# Substitutions in a minibinder against a Bacillales TIR domain-containing protein

The target was a TIR domain-containing protein from Bacillales.

Target sequence: MKAFIKYSSGDESIVENFQYLLMSSNSGNTKVSKEDVSSKVFSSGKRYTFVGDRTVSTVSAGISYIEFID

Starting minibinder sequence: DNNLPDDVPIEVIIAVPVRKPDGRFIVYFDPVPVRKRDVPRITRRDIVRQVRRFVRRLGIPESEVVNIEGVIYEVNYEPYQPQ

Here is the predicted structure of the unmutated complex.
Amino acid sequence: MKAFIKYSSGDESIVENFQYLLMSSNSGNTKVSKEDVSSKVFSSGKRYTFVGDRTVSTVSAGISYIEFID
Amino acid sequence: DNNLPDDVPIEVIIAVPVRKPDGRFIVYFDPVPVRKRDVPRITRRDIVRQVRRFVRRLGIPESEVVNIEGVIYEVNYEPYQPQ
């Protein structure tokens, strides 16, 4: 699975071999596995961290959309 | 709360999950201005209405939104910055 991130700036990031997402907020961290991203309600966390072959961390305000690609 | 005035628009971000008919799954983020004083008064109906406006603006059929009644948002106590 790949995680594709489109930023509001028009820039893009791809995380190959995506494993899980961390949503970080003042109330704590929520971990969403790759198995759950397509079947679970997403929270609007303050910071999103995509973990796979590399780690990409960004604030939710800077994201236009995310696509998960099999 | 924070030091911002009660009537200042702050950023509320709505995460809008969309499943396309071809199986693609996309989560859009919709930043909206909400006055600080209005944050405690946000209702589920307000969020659903805002999601409907967002997807209509983007040409996304409402039927493609996953669980529109359960869409989640987060309040950033930061002044809203229009794009």

Every structure and effect reported here came from computational prediction of the interface, not from measurement.

## Binder strand 2 and its surroundings

The first variant carried F29H. In strand 2 of the binder, F29 had rested against target Y48, I63 and I66 and shared a backbone hydrogen bond with target S64. Predicted binding was weaker, and the starting sequence remained the working design. Histidine kept the backbone bond and touched target F42 and I63, but no longer Y48 or I66. Its smaller, more polar ring probably suited this hydrophobic patch less well.

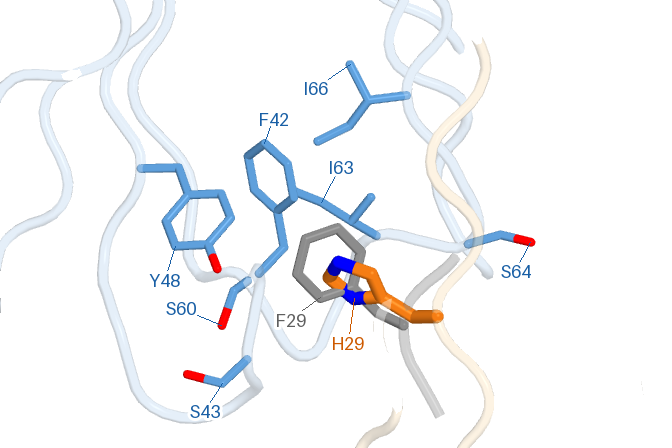
F29H is shown with the old side chain in gray, the new one in orange and target residues, including F42, Y48, I63 and I66, in blue. Throughout, dashed lines are the polar contacts of just the one model drawn; some don't hold up in repeat predictions, and the text doesn't count them.

I13V shortened a strand 1 residue that had contacted target A61 and made a backbone hydrogen bond to target S44. The substitution was predicted to be neutral and was not kept. Valine only grazed target S44, which suggested that the isoleucine's contacts contributed little in this design.

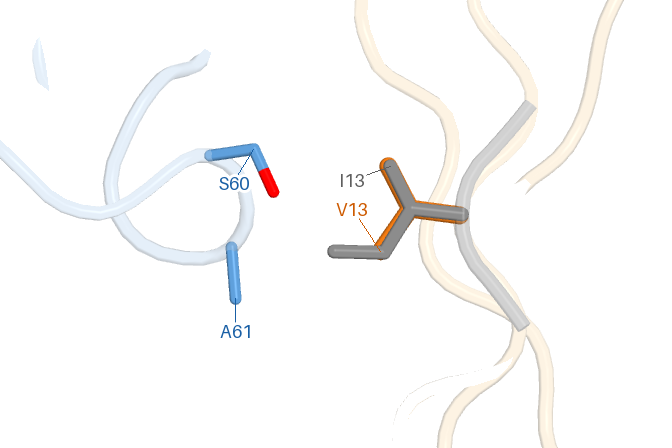
I13V is shown beside target S60 and A61.

G70Y put an aromatic ring on a binder loop, where glycine had only brushed target V41. Predicted binding was essentially unchanged, and glycine stayed. Tyrosine made the same marginal contact, so its added bulk apparently found no target surface to use.

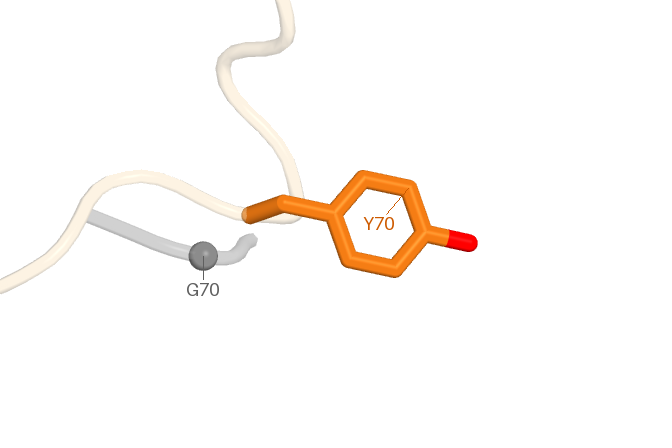
G70Y is shown with no target residue near enough to be drawn.

## The target's V37–S44 segment and Y65–F68 strand

F25Y and I72E were made together. Binder F25, in strand 2, had lain against target V37, S38 and F68 and paired with the F68 backbone, while binder I72, in strand 3, had touched target V41 and S43. Predicted binding was stronger, and this variant became the working design. Tyrosine kept the ring's contacts and added hydrogen bonds to the backbone of target V37 and K40, and glutamate settled against target S43 and S44. Either polar group could have suited this serine-rich stretch, but their effects were not separable.

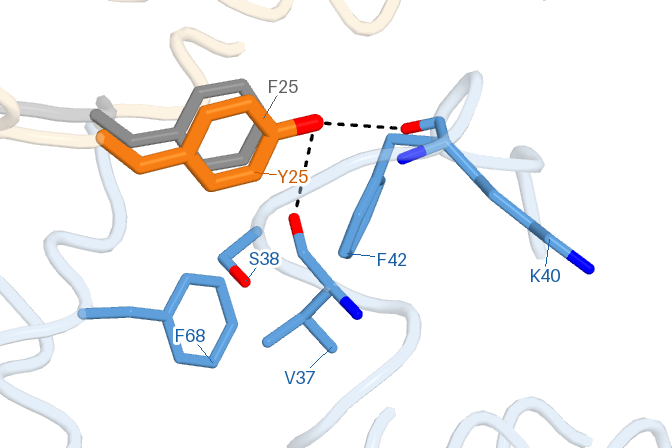
F25Y is shown among target V37, S38, K40, F42 and F68.

E72N then replaced the glutamate beside target S43 and S44 with a shorter, uncharged amide. It was predicted to be deleterious, so binder E72 was retained. Asparagine lost both serines and made only slight contact with target V41, and binder R19, N67 and E74 each lost a contact as well. The position may have needed a side chain large enough to reach the target loop.

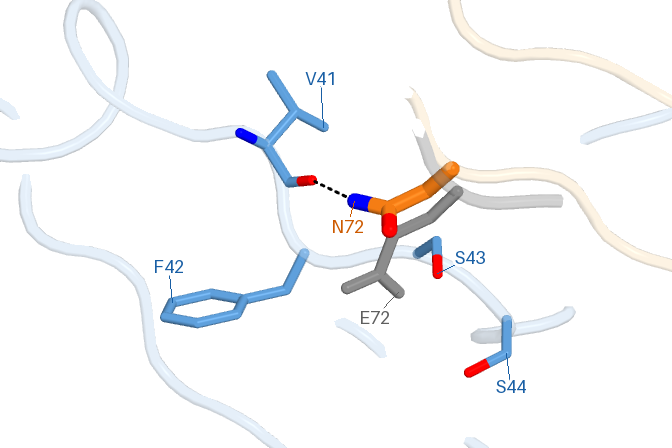
E72N is shown next to target V41, F42, S43 and S44.

I26E introduced a charge into binder strand 2, where isoleucine had lain across target Y65 and E67. Predicted binding was much weaker, and the variant was dropped. The new glutamate lost target Y65 and sat close to the carboxylate of target E67. Repulsion between like charges, together with the loss of packing on the aromatic ring, was the likely cause.

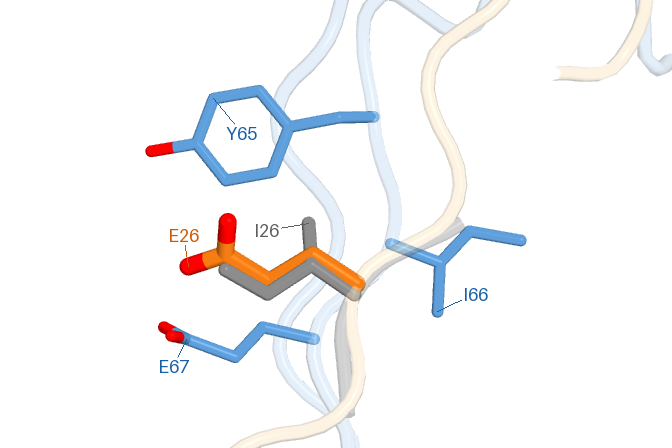
I26E is shown opposite target Y65, I66 and E67.

The next variant combined I13L and I26V. Binder I13 had contacted target A61, and binder I26 had contacted target Y65 and E67. The pair was predicted to be strongly deleterious, and both isoleucines stayed. Leucine shifted to target S44, valine kept the same partners, and binder R19, N67 and E74 lost contacts along the target loop. These modest changes did not readily explain so large an effect, and neither substitution could be singled out.

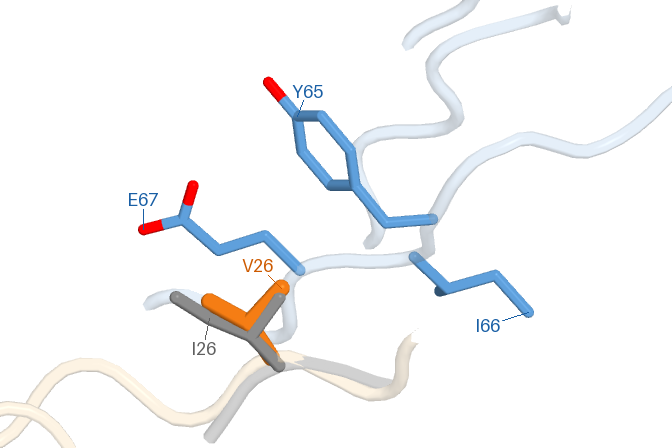
I26V is shown with target Y65, I66 and E67.

## The target's F42–Y48 segment

A15K lengthened a residue in binder strand 1 whose methyl group had scarcely reached target F42 and S44. The substitution was predicted to be beneficial and entered the working design. Lysine lay along target F42 and formed hydrogen bonds to target Y48 and the backbone of target G45. It probably fitted because its hydrocarbon stem could cover the ring while its amino group reached polar partners beyond the range of alanine.

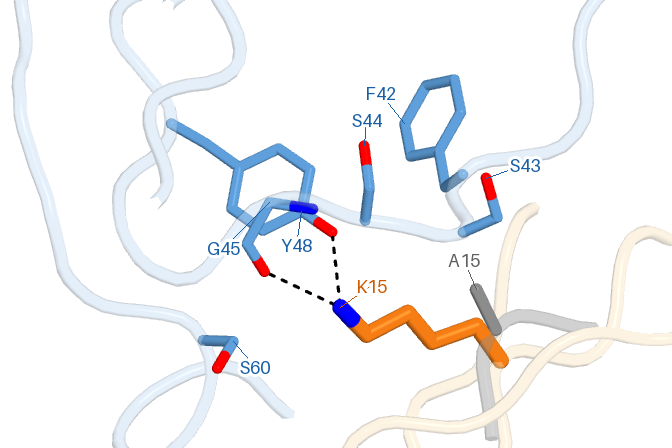
A15K is shown with nearby target residues, including F42, S44, G45 and Y48.

E74I placed a hydrophobic residue in binder strand 3. The glutamate had lain against target K46, forming a salt bridge with it and a hydrogen bond with target S60. Predicted binding became far weaker, and E74 was kept. Isoleucine touched only target S44. Having neither a charge nor a hydrogen-bonding group, its side chain presumably could not replace the lost polar interactions.

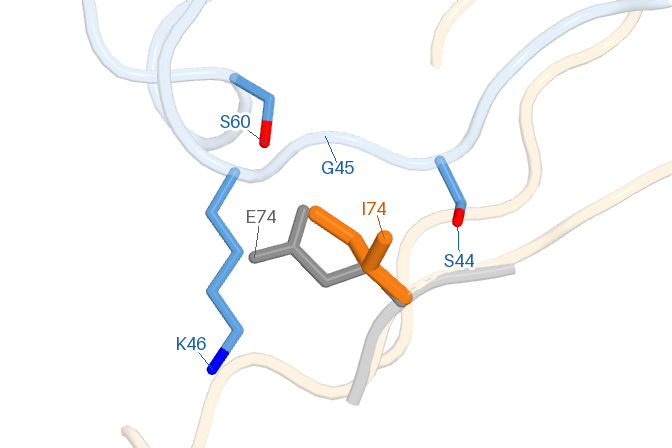
E74I is shown near target S44, G45, K46 and S60.

## The paired strands and flanking positions

Y25F, which restored the starting residue, was paired with E78R. By this stage binder Y25 touched target S38 and F68 without its earlier side-chain hydrogen bonds, and binder E78, in a loop, had no consistent target contact. Predicted binding was stronger, and both substitutions were carried forward. Phenylalanine kept those contacts and regained target V37, while arginine just reached target A61. Better ring packing or the reversal of charge could have been responsible, but neither was tested alone.

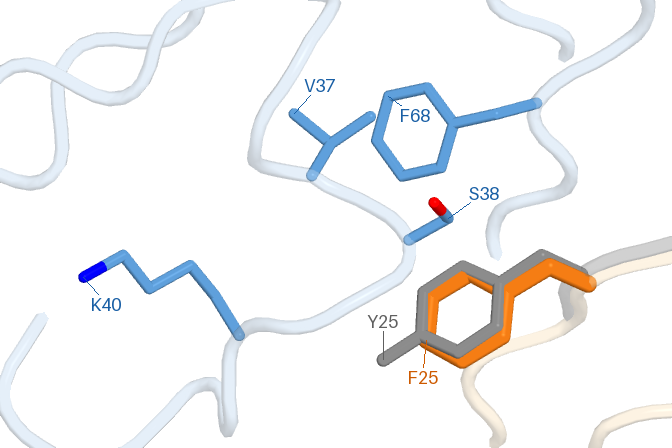
Y25F is shown among target V37, S38, K40 and F68.

V27R and E72K introduced two positive side chains. Binder V27 had rested on target F42 and paired with the backbone of target I66, and binder E72 had covered target V41, F42 and S43. The combination was predicted to be strongly deleterious and was discarded. The binder could not be placed reliably on the target, so no new contacts could be assigned. A long, charged arginine may have been a poor fit for valine's hydrophobic site, although the charge reversal at position 72 could also have contributed.

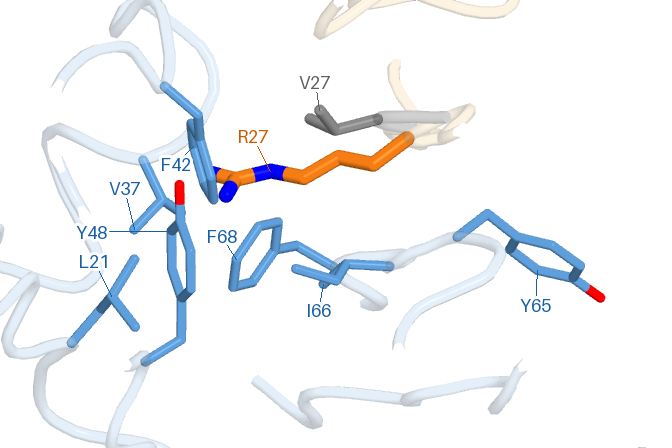
V27R is shown with the variant laid onto the earlier design's pose, among target residues including V37, F42, Y48, I66 and F68.

Another variant joined R24E to F25Y. Binder R24 had formed a salt bridge with target E67, and binder F25 had contacted target V37, S38 and F68. Predicted binding was weaker, leaving the working design unchanged. Tyrosine preserved the ring's contacts and added a hydrogen bond to the backbone of target K40, whereas the new glutamate lay against the like-charged target E67. Trading attraction for repulsion was a plausible cause, though a cost from tyrosine was not excluded.

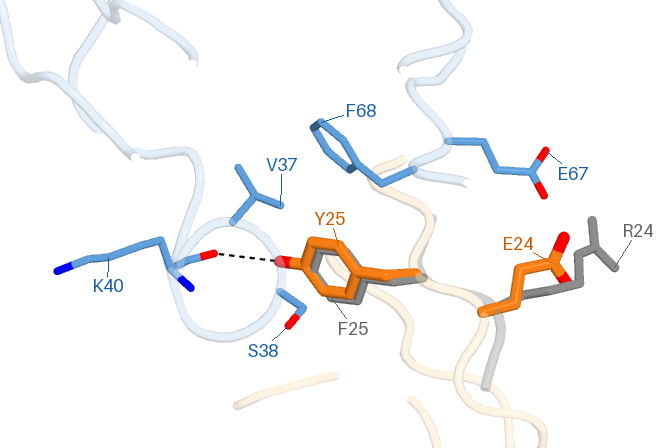
R24E and F25Y are shown with target V37, S38, K40, E67 and F68.

## Around target K46, Y48 and S60

E11W and E74Q replaced two acidic binder residues. E11, in strand 1, had only skimmed target A61, while E74 had held the salt bridge to target K46 and the hydrogen bond to target S60. Predicted binding was much weaker, and neither substitution was kept. Tryptophan found no stable contact. Glutamine still touched target K46 and bonded to target S60 but could not form the salt bridge, and binder I13 lost its contact with S60. The missing charge at position 74 was a likely, though not isolated, cause.

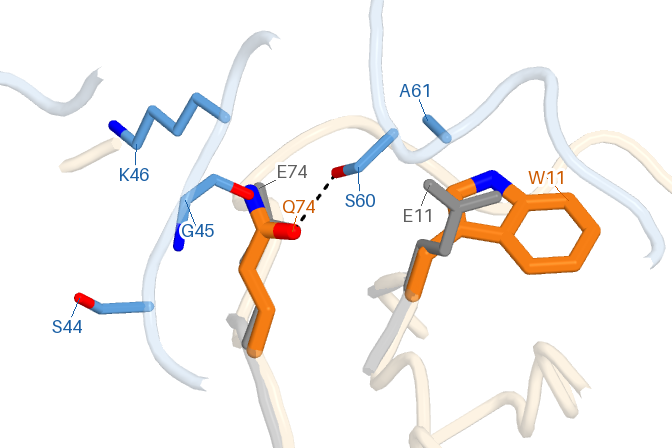
E11W and E74Q are shown with target S44, G45, K46, S60 and A61.

F29I exchanged a ring for a branched aliphatic chain. In the working design, binder F29 had contacted target Y48, S60, I63 and I66. The substitution was predicted to be strongly deleterious, and phenylalanine stayed. Isoleucine retained the backbone bond to target S64 but reached only that residue and target I63. Taken with F29H, this suggested that the site needed a large nonpolar ring, with neither hydrophobicity nor aromaticity enough alone.

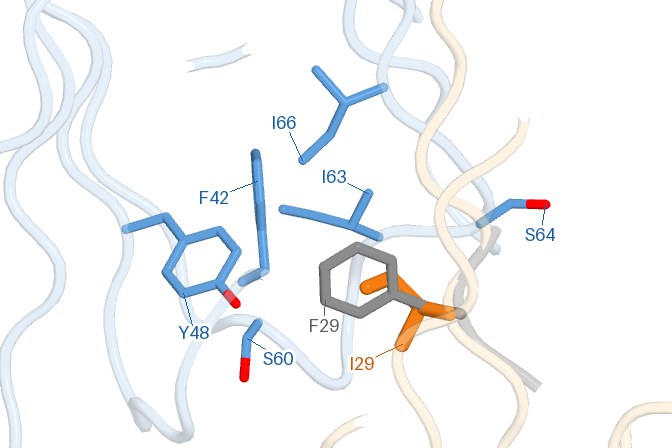
F29I is shown among target F42, Y48, S60, I63, S64 and I66.

R24M and E74D altered two binder residues that had formed salt bridges, with target E67 and K46 respectively. Weaker binding was predicted, and the variant was set aside. Methionine made only glancing contact with target E67 and F68. Aspartate lost target K46 but formed hydrogen bonds to target Y48, S60 and the G45 backbone, while binder K15 lost its own bond to G45. The new bonds apparently did not offset the missing salt bridges, although the share of each substitution was unknown.

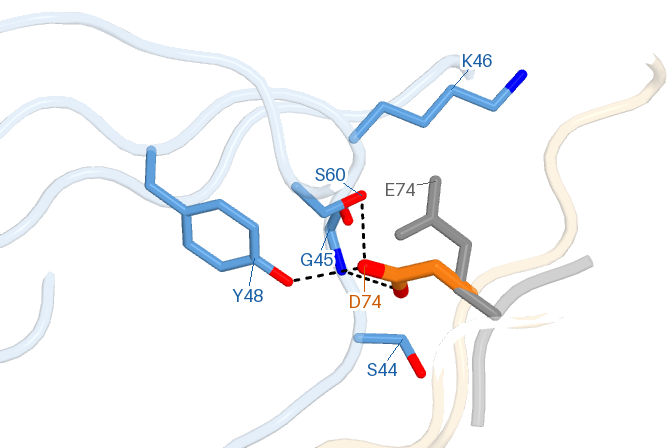
E74D is shown near target S44, G45, K46, Y48 and S60.

G70F was combined with E74Q. Binder G70 had been at the fringe of target V41, and binder E74 had engaged target K46 and S60. This pair was predicted to be strongly deleterious and was not adopted. Phenylalanine made no lasting target contact, and glutamine again kept both partners without the salt bridge. A similar result in both variants containing E74Q strengthened the inference that the negative charge mattered.

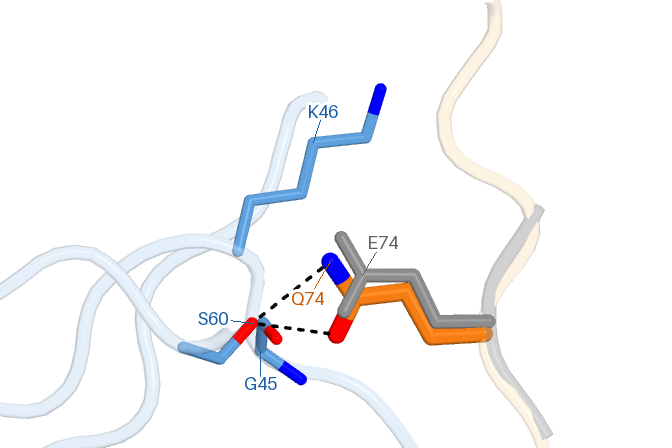
E74Q is shown beside target G45, K46 and S60.

G70L and E74V put aliphatic side chains at the same positions, replacing the glycine near target V41 and the glutamate bonded to target K46 and S60. Predicted binding was far weaker, so the working design stood. Leucine hardly met target V41, and valine only brushed target S43 and S44. Binder I13, K15 and E72 also lost contacts. As with E74I, removal of the carboxylate probably disrupted the local polar network, though a contribution from leucine remained possible.

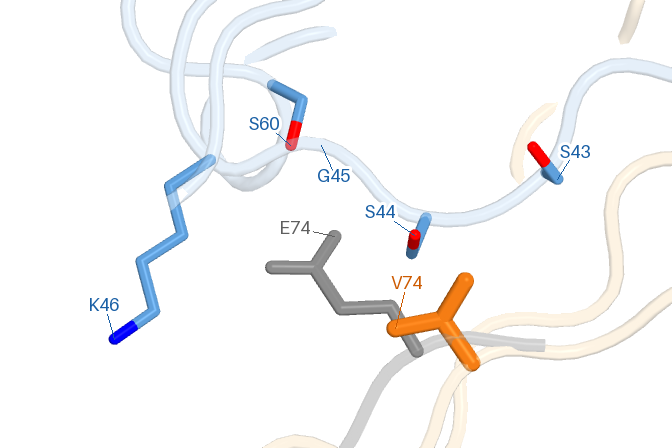
E74V is shown with target S43, S44, G45, K46 and S60.

## Target E67 and the V41–S44 loop

I26T and E72Y were introduced together. Binder I26 had spanned target Y65 and E67, and binder E72 had lain over target V41, F42 and S43. The variant was predicted to be neutral and was not carried forward. Threonine kept both partners and added a hydrogen bond to target E67, which also gained a salt bridge from binder K20. Tyrosine covered target F42, S43 and S44. Both substitutions may have been tolerated, or a gain from one may have masked a loss from the other.

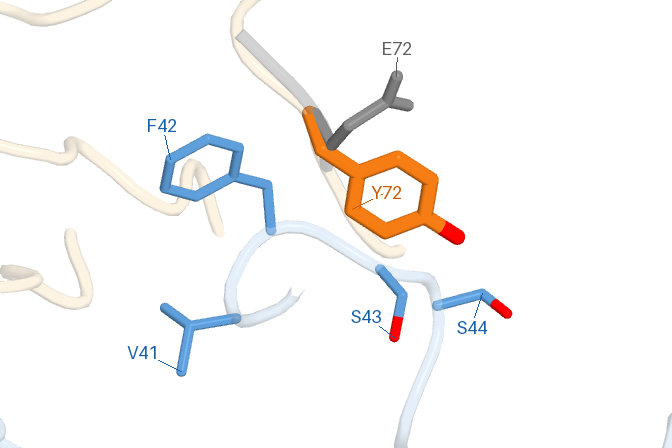
E72Y is shown next to target V41, F42, S43 and S44.

## The whole interface

The best design overall was the working design reached with Y25F and E78R. It differed from the start by A15K, I72E and E78R, its predicted binding was much stronger, and its interface was modelled with confidence.

Final minibinder sequence: DNNLPDDVPIEVIIKVPVRKPDGRFIVYFDPVPVRKRDVPRITRRDIVRQVRRFVRRLGIPESEVVNIEGVEYEVNYRPYQPQ

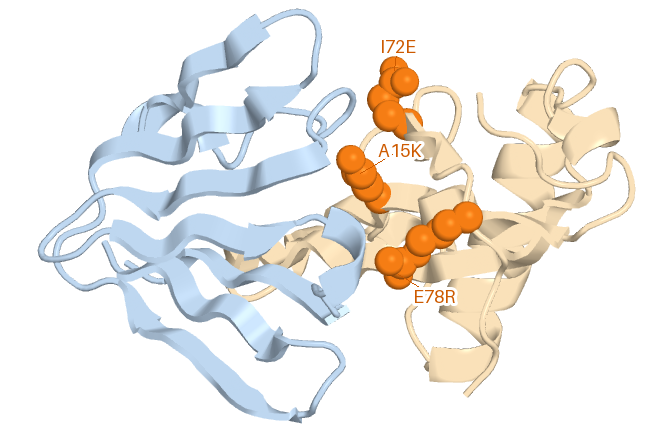
The final complex is shown with the target in pale blue, the binder in pale orange and the side chains that differ from the start as orange spheres.

The predictions favored a binder whose strand 2 paired with the target's S64–F68 strand through the backbones of F25, V27 and F29. Along that binder strand, they favored phenylalanine at 29 for the patch formed by target Y48, I63 and I66, a compact hydrophobic residue at 27 against target F42, an uncharged residue such as isoleucine at 26 across target Y65 and E67, and arginine at 24 opposite target E67. Position 25 carried a ring against target V37, S38 and F68, with phenylalanine preferred to tyrosine only in paired substitutions.

Beside this strand, the predictions favored lysine at binder position 15, reaching target F42, G45 and Y48, and glutamate at 74, with the charge and length to engage target K46 and S60. Every variant that replaced E74 had weaker predicted binding. Binder position 72 appeared to need enough reach to lie on the target's V41–S44 loop, as glutamate did. Bulk at binder position 70 showed no predicted benefit, and the separate contribution of binder R78 remained unresolved.

The predictions disfavored acidic residues facing target E67, histidine or isoleucine at binder position 29, asparagine at 72, the combination of positive charges at 27 and 72, and loss of the negative charge at 74. Even the conservative pair I13L and I26V was predicted to be strongly deleterious, so chemical similarity alone did not make a substitution safe.